The target is a DUF1659 domain-containing protein from Bacillaceae, possibly a single domain of it.

Target sequence: MNIQITNVNMRYAEGALESVQVFFNGQDQERTISISGYVPLAAEEYVGNESVTALTGLIKQSVSERLLETPAEV

Starting minibinder, 94 residues: MRVRVYPGVEDGRPFLLIIVEDSNGRYMKIEIRFDRDENGKPVVELTIPYYGPENADEYRRRAERIARIGLRAMERGEFSLERMAELARRIMNQ

The predicted pose of the binder on its target:
Amino acid sequence: MNIQITNVNMRYAEGALESVQVFFNGQDQERTISISGYVPLAAEEYVGNESVTALTGLIKQSVSERLLETPAEV
Amino acid sequence: MRVRVYPGVEDGRPFLLIIVEDSNGRYMKIEIRFDRDENGKPVVELTIPYYGPENADEYRRRAERIARIGLRAMERGEFSLERMAELARRIMNQ
């Protein structure tokens, strides 16, 4: 799966960065599967991980976990 | 490299649209929105692309600086959309 970061939304409040949303597109190598969306990050998760490489890693981790999650069923 | 700053108001909320265009026609659209939460506390939302012209990282850092200055101005009751647009033009063209 190839992930491309598109936009980042940053929310500033109370004198500091409060939260971040990292928007992305993803496609497999055969171009038969595509995904898009965003991953929410706390400010402390974003600071120090601002590079494309670091954010891409965080996105891959988050998306992989969500893909393997069993929906919360009652 | 050309930088254009468009101040505006949407739904009663001031914003800046900043467009950075390189000589190859690539665009970077940056949006800074000045708002208040449900308790009236100032909030600034910055939307930036993570790709674009060759110096995109530098323009992102400049936009973050503008957002923080705008937040501080709102907190001090000194916010002026016209002055923020003027400041943004200076910062983005450094």
């Amino acid at each position: 799966m190839n992930i491309q970061i598109t936009n980042v939304n940053m929310r500033y409040a109370e004198g500091a960065l409060e939260s971040v949303q990292v928007f992305f597109n993803g496609q497999d190598q055969e171009r038969t599967i595509s995904i898009s969306g965003y991953v929410p990050l706390a400010a402390e998760e974003y600071v120090g991980n601002e590079s494309v490489t670091a954010l891409t890693g965080l996105i891959k981790q988050s998306v992989s976990e969500r893909l393997l999650e069993t929906p919360a069923e009652v | 490299m050309r930088v254009r700053v468009y101040p505006g108001v949407e739904d009663g909320r001031p914003f800046l649209l900043i467009i950075v265009e390189d000589s190859n026609g690539r665009y970077m659209k940056i949006e800074i929105r000045f708002d208040r939460d449900e308790n009236g506390k100032p909030v600034v939302e910055l939307t930036i692309p993570y790709y674009g012209p060759e110096n995109a990282d530098e323009y992102r850092r400049r936009a973050e600086r503008i957002a923080r200055i705008g937040l501080r101005a709102m907190e001090r009751g000194e916010f002026s959309l016209e002055r923020m647009a003027e400041l943004a033009r200076r910062i983005m063209n450094q």

The site runs along the target's strand from I5 to A13, around the E14–G15 turn, and out to Y46, E50, S51 and V52. The binder's fourth strand pairs with that strand, backbone to backbone, while its first helix covers the target's M10 and Y12. Structures and binding outcomes here are all predictions, never measurements. Every substitution is in the binder and is made on the incumbent, the best design so far.

What happens with E45A, I48L, P49D and E64I together? E45 forms a salt bridge with the target's R11, I48 and E64 lie against its M10, and P49 skims its T6 and N7. Computed binding holds level. The bridge goes, but L48 keeps the strand pairing and I64 touches both M10 and Y12, so gains may offset losses.

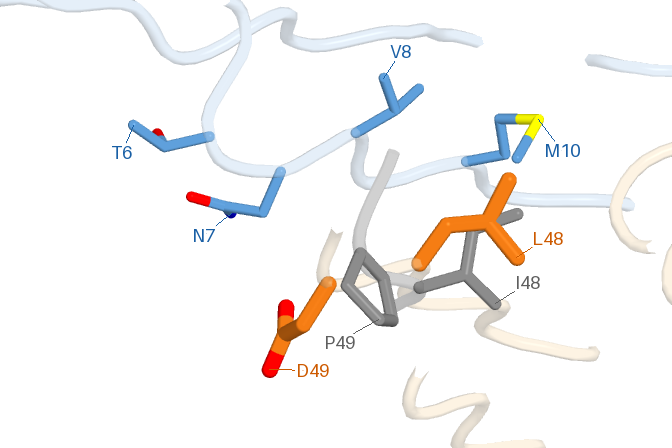
I48L and P49D beside target T6, N7, V8 and M10, with old side chains gray, new ones orange and target residues blue. Dashes in these pictures mark polar contacts in a single prediction; some don't hold up in repeat predictions, and the text doesn't count them.

How about L46M, E64R, L71K and E75L? L46 and E64 meet the target's M10, L46 and L71 its Y12, and E75 hydrogen-bonds to its G15 backbone. Predicted affinity decreases sharply. M46 keeps only its backbone bonding, R64 and K71 hardly reach the target, and L75 loses contact. Uncovering M10 and Y12, both suited to nonpolar neighbors, is the likely cost.

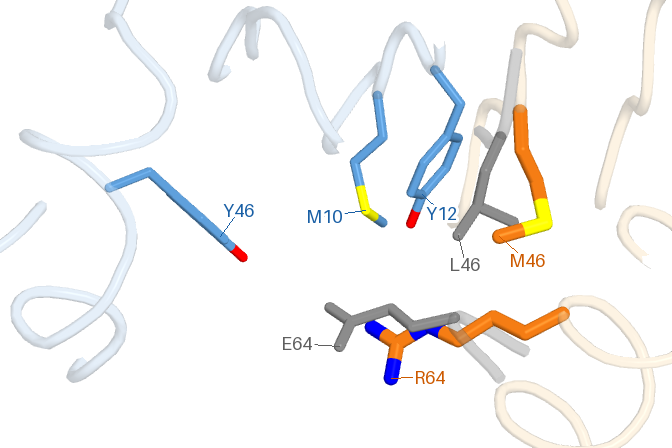
L46M and E64R with target M10, Y12 and Y46.

Where do K41H, V43E, E45D and Y50F lead? K41 pairs with the target's E14, and V43 and E45 meet its R11. Y50 nestles among target I5, V8, V52 and L55, hydrogen-bonding to Y46 and the E50 backbone. The variant ranks lower. H41 loses its salt bridge, F50 lacks the bonding hydroxyl, and E43, though paired with R11, sits near the target's like-charged E18. Any of these could contribute.

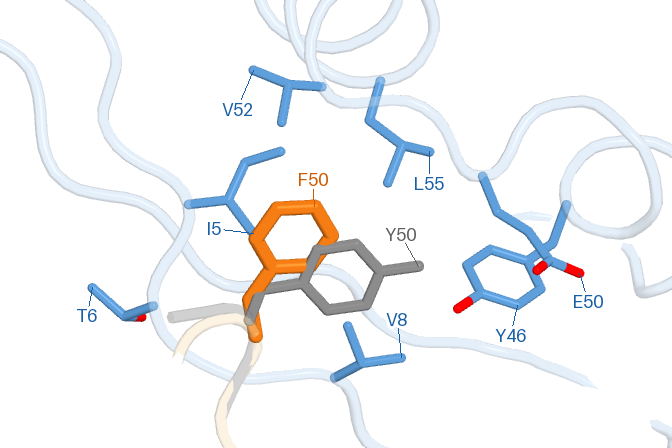
Y50F with target I5, T6, V8, Y46, E50, V52 and L55.

What of V44I, L46F, R62K and E75K? V44 pairs with the target's Y12 backbone, L46 covers its M10 and Y12, E75 bonds to its G15, and R62 has no lasting contact. Computed binding goes down steeply. F46 still touches both partners, but I48 and E64 slip off M10, A67 leaves Y12, and K75 loses G15. The bulkier ring may push its neighbors away.

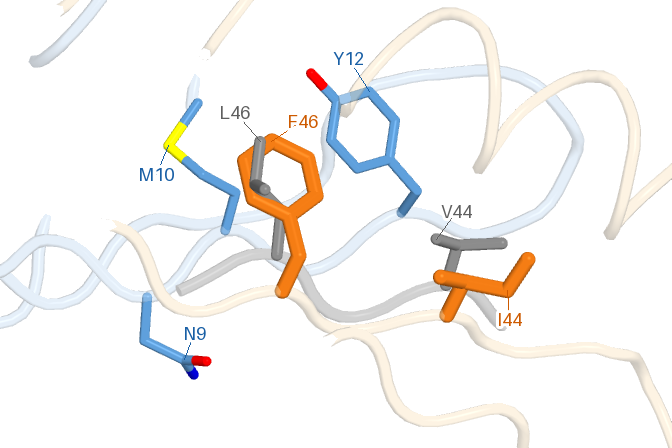
L46F and V44I with target N9, M10 and Y12.

What does Y50M do alone, replacing the tyrosine lodged by the target's I5 and V52? The ranking is essentially unchanged. Methionine gives up the side-chain hydrogen bonds but still reaches I5, V8 and V52, suggesting that nonpolar contact is enough here.

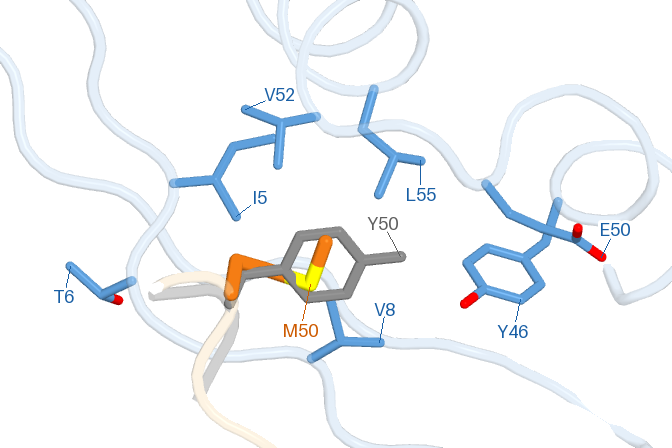
Y50M with target I5, T6, V8, Y46, E50, V52 and L55.

And Y50V, putting a much smaller side chain into that same patch? Again, predicted affinity stays about the same. Valine, well suited to strands, touches the target's I5, T6, N7 and V52 and keeps the backbone pairing. A ring appears unnecessary.

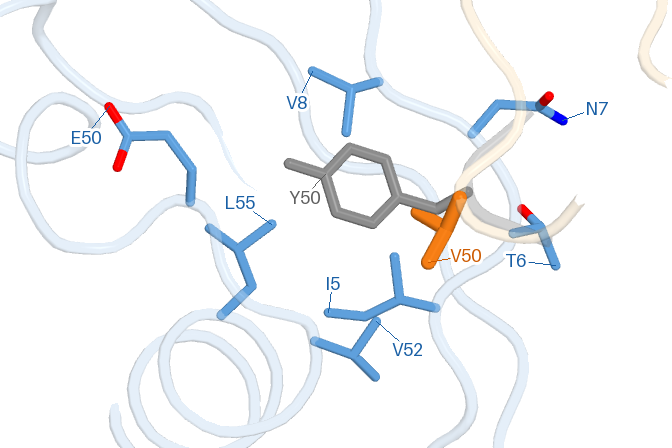
Y50V with target I5, T6, N7, V8, E50, V52 and L55.

What follows from L71R, where the leucine rests on the target's Y12, A13 and G15? The variant is less likely to bind, by the model. Arginine reaches the same residues, but E75 loses its bond to G15. A long, charged side chain probably fits this largely nonpolar spot less well.

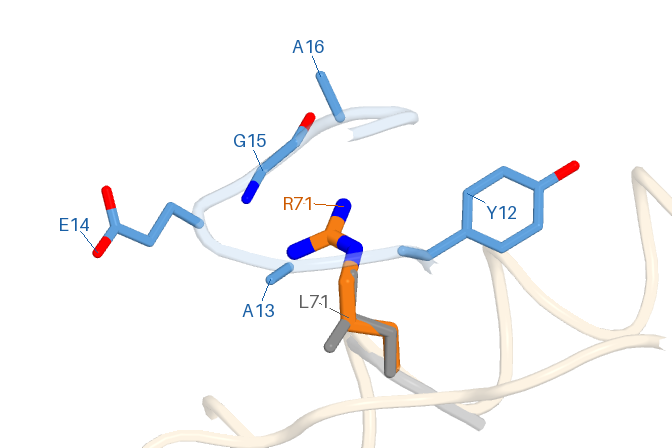
L71R with target Y12, A13, E14, G15 and A16.

Suppose K41V, Y50D, R68M and L71F come together? K41 bridges to the target's E14, Y50 fills the patch by its V52, and R68 and L71 flank its Y12. The variant ranks far lower. M68 and F71 extend their contacts, but V41 lets go and D50 keeps only its backbone bonding. A carboxylate facing a greasy patch is a plausible culprit, though it is not tested alone.

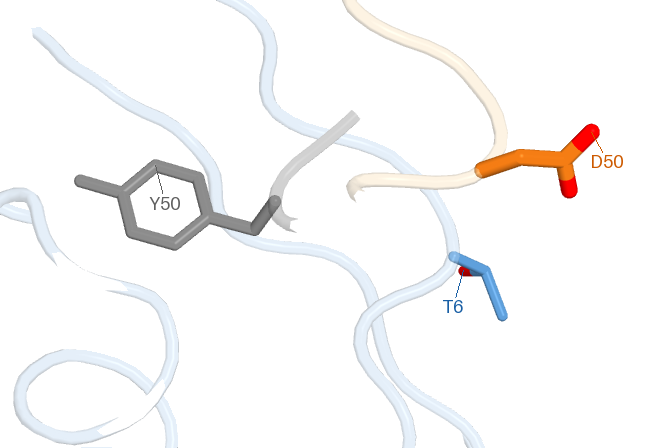
Y50D near target T6, with the old binder laid onto the new pose.

What about P49F, at the proline that only grazes the target's T6 and N7? Computed binding goes up, and this variant becomes the incumbent. F49 lies against N7. Binder D57 and R60 now reach the target's S51 and E50, while binder Y50 loses its side-chain hydrogen bonds. Those shifts, and the removal of proline, also occur in the level P49D variant, so the ring's own contact may be what helps.

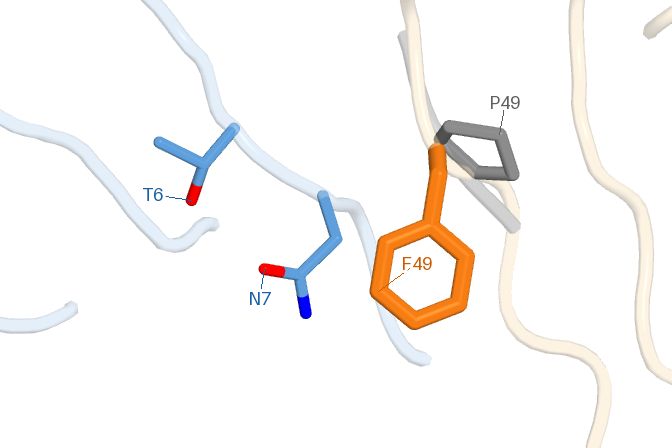
P49F with target T6 and N7.

Does F15Y matter, at a second-strand position with no lasting target contact? The ranking hardly moves. The tyrosine also stays clear of the target, presumably leaving its hydroxyl nothing to add.

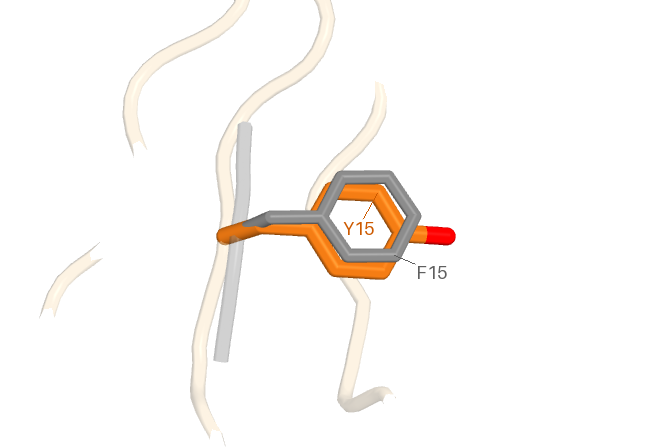
F15Y, with no target residue close enough to draw.

How do F49I, Y50W, E64D and A67V fare? F49 touches the target's N7, Y50 its I5, V8 and V52, and A67 its Y12. E64 meets M10 and now hydrogen-bonds to target Y46. Predicted affinity decreases. I49 and V67 keep their partners, but W50 merely brushes T6 and D64 shifts to Y12. Tryptophan may be too large for its patch, and aspartate too short for glutamate's role.

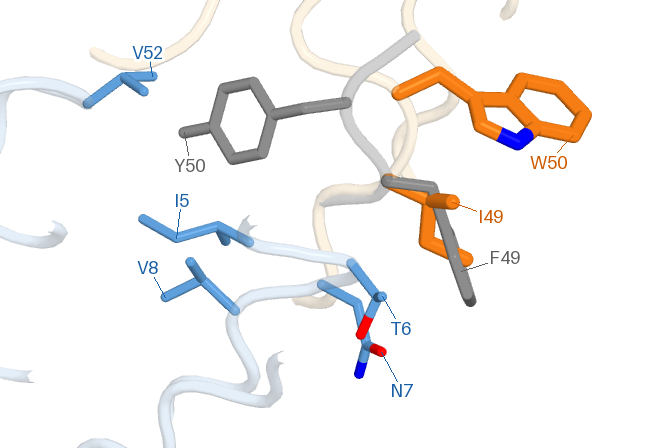
Y50W and F49I with target I5, T6, N7, V8 and V52.

What comes of V43E, E45P, L46F and T47I? V43 and E45 engage the target's R11, L46 its M10 and Y12, and T47 its N9. The combination is computed to be strongly unfavorable. E43 takes over the salt bridge and I47 still touches N9, but P45 makes little contact and may distort the strand. As in the earlier L46F variant, E64 leaves M10.

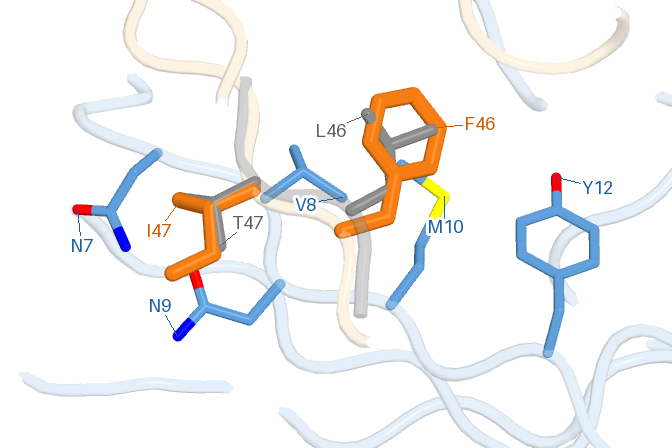
L46F and T47I with target N7, V8, N9, M10 and Y12.

And L46V, F49V, Y50H and E75R? The old residues meet, respectively, the target's M10 and Y12, its N7, its patch around V52, and its G15 backbone. This variant ranks lower. Both valines keep their partners and R75 lies against E14 and G15, but H50 retains only backbone bonding. The vacated patch may matter, as may the smaller side chains at 46 and 49.

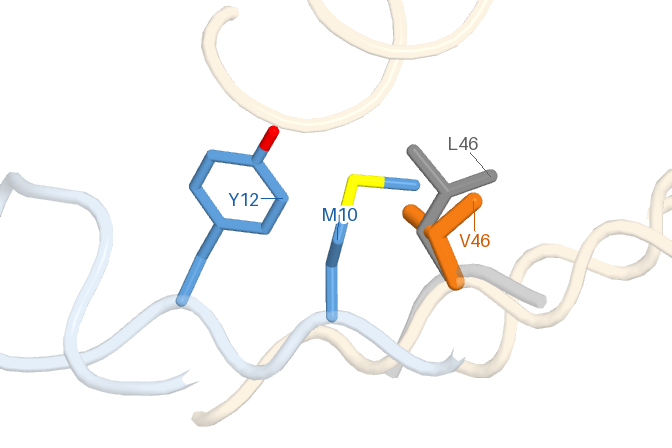
L46V with target M10 and Y12.

What is the effect of V43K, V44I, I48M and A67P? V43 touches the target's R11, V44 and A67 its Y12, and I48 its V8 backbone and M10. The model finds binding about equally likely. The strand pairing survives, M48 leans onto V8, and P67 stays on Y12. K43 leaves R11, and the K41 salt bridge and E75 hydrogen bond disappear, suggesting these outer contacts are negotiable.

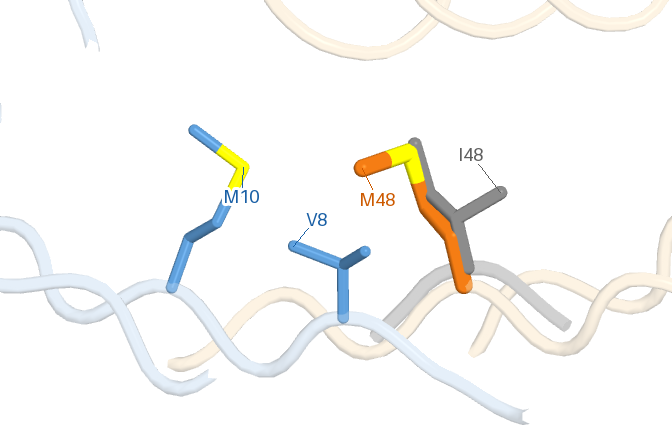
I48M with target V8 and M10.

What do K29E, T47N, N55D and R83E bring? Only T47 has a steady target contact, with N9. Predicted affinity increases, making this the incumbent. N47 stays against N9 and hydrogen-bonds to the target's N7, while E45 gains a bond to N9. Amides suit these asparagines, since each can both donate and accept. The other substitutions make the binder more negative without touching the target, so N47 cannot be given sole credit.

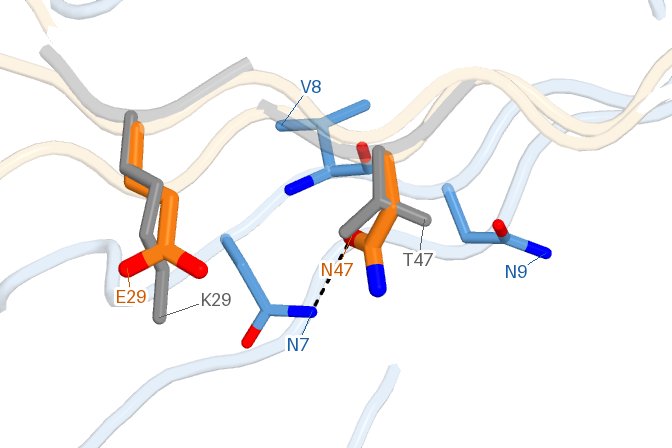
T47N and K29E with target N7, V8 and N9.

What happens with P42Q, D57S, E64D and A67D? P42 skims the target's Y12 and A13, D57 skims its S51, E64 meets its M10 and Y46, and A67 its Y12. Computed binding goes down a long way. Q42 gains backbone bonding to E14, but S57 loses contact, D64 leaves M10 and Y46, and R68 comes off Y12. D67 presses a charge against that ring, which probably adds to the cost.

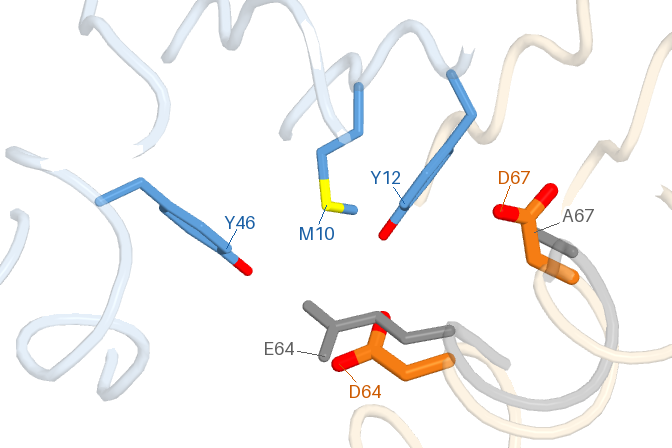
E64D and A67D with target M10, Y12 and Y46.

The best design carries P49F, K29E, T47N, N55D and R83E. It ranks far higher than the start, with a confidently predicted interface.

Final sequence: MRVRVYPGVEDGRPFLLIIVEDSNGRYMEIEIRFDRDENGKPVVELNIFYYGPEDADEYRRRAERIARIGLRAMERGEFSLEEMAELARRIMNQ

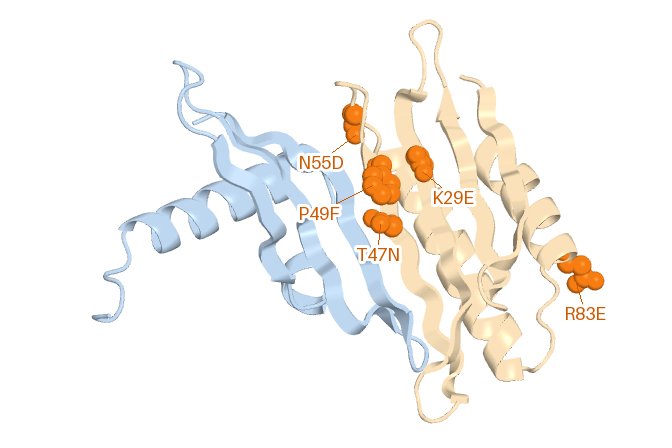
The final complex, target pale blue and binder pale orange, with side chains that differ from the start as orange spheres.

The predictions favor a binder whose positions 44, 46, 48 and 50 pair with the target's backbone at Y12, M10, V8 and T6. They favor covering the target's M10 and Y12 with leucine at 46 and 71, a medium nonpolar residue at 48, a small uncharged one at 67, and glutamate, or perhaps isoleucine, at 64. Facing the target's N7 and N9, they favor phenylalanine at 49 and probably asparagine at 47. At 50, tyrosine, methionine and valine serve about equally, while the salt bridges from 41 and 45 appear expendable.

They disfavor arginine at 71. On weaker evidence, from combined substitutions, they also argue against replacing leucine 46, against proline at 45, against aspartate at 50, 64 or 67, and against tryptophan or histidine at 50.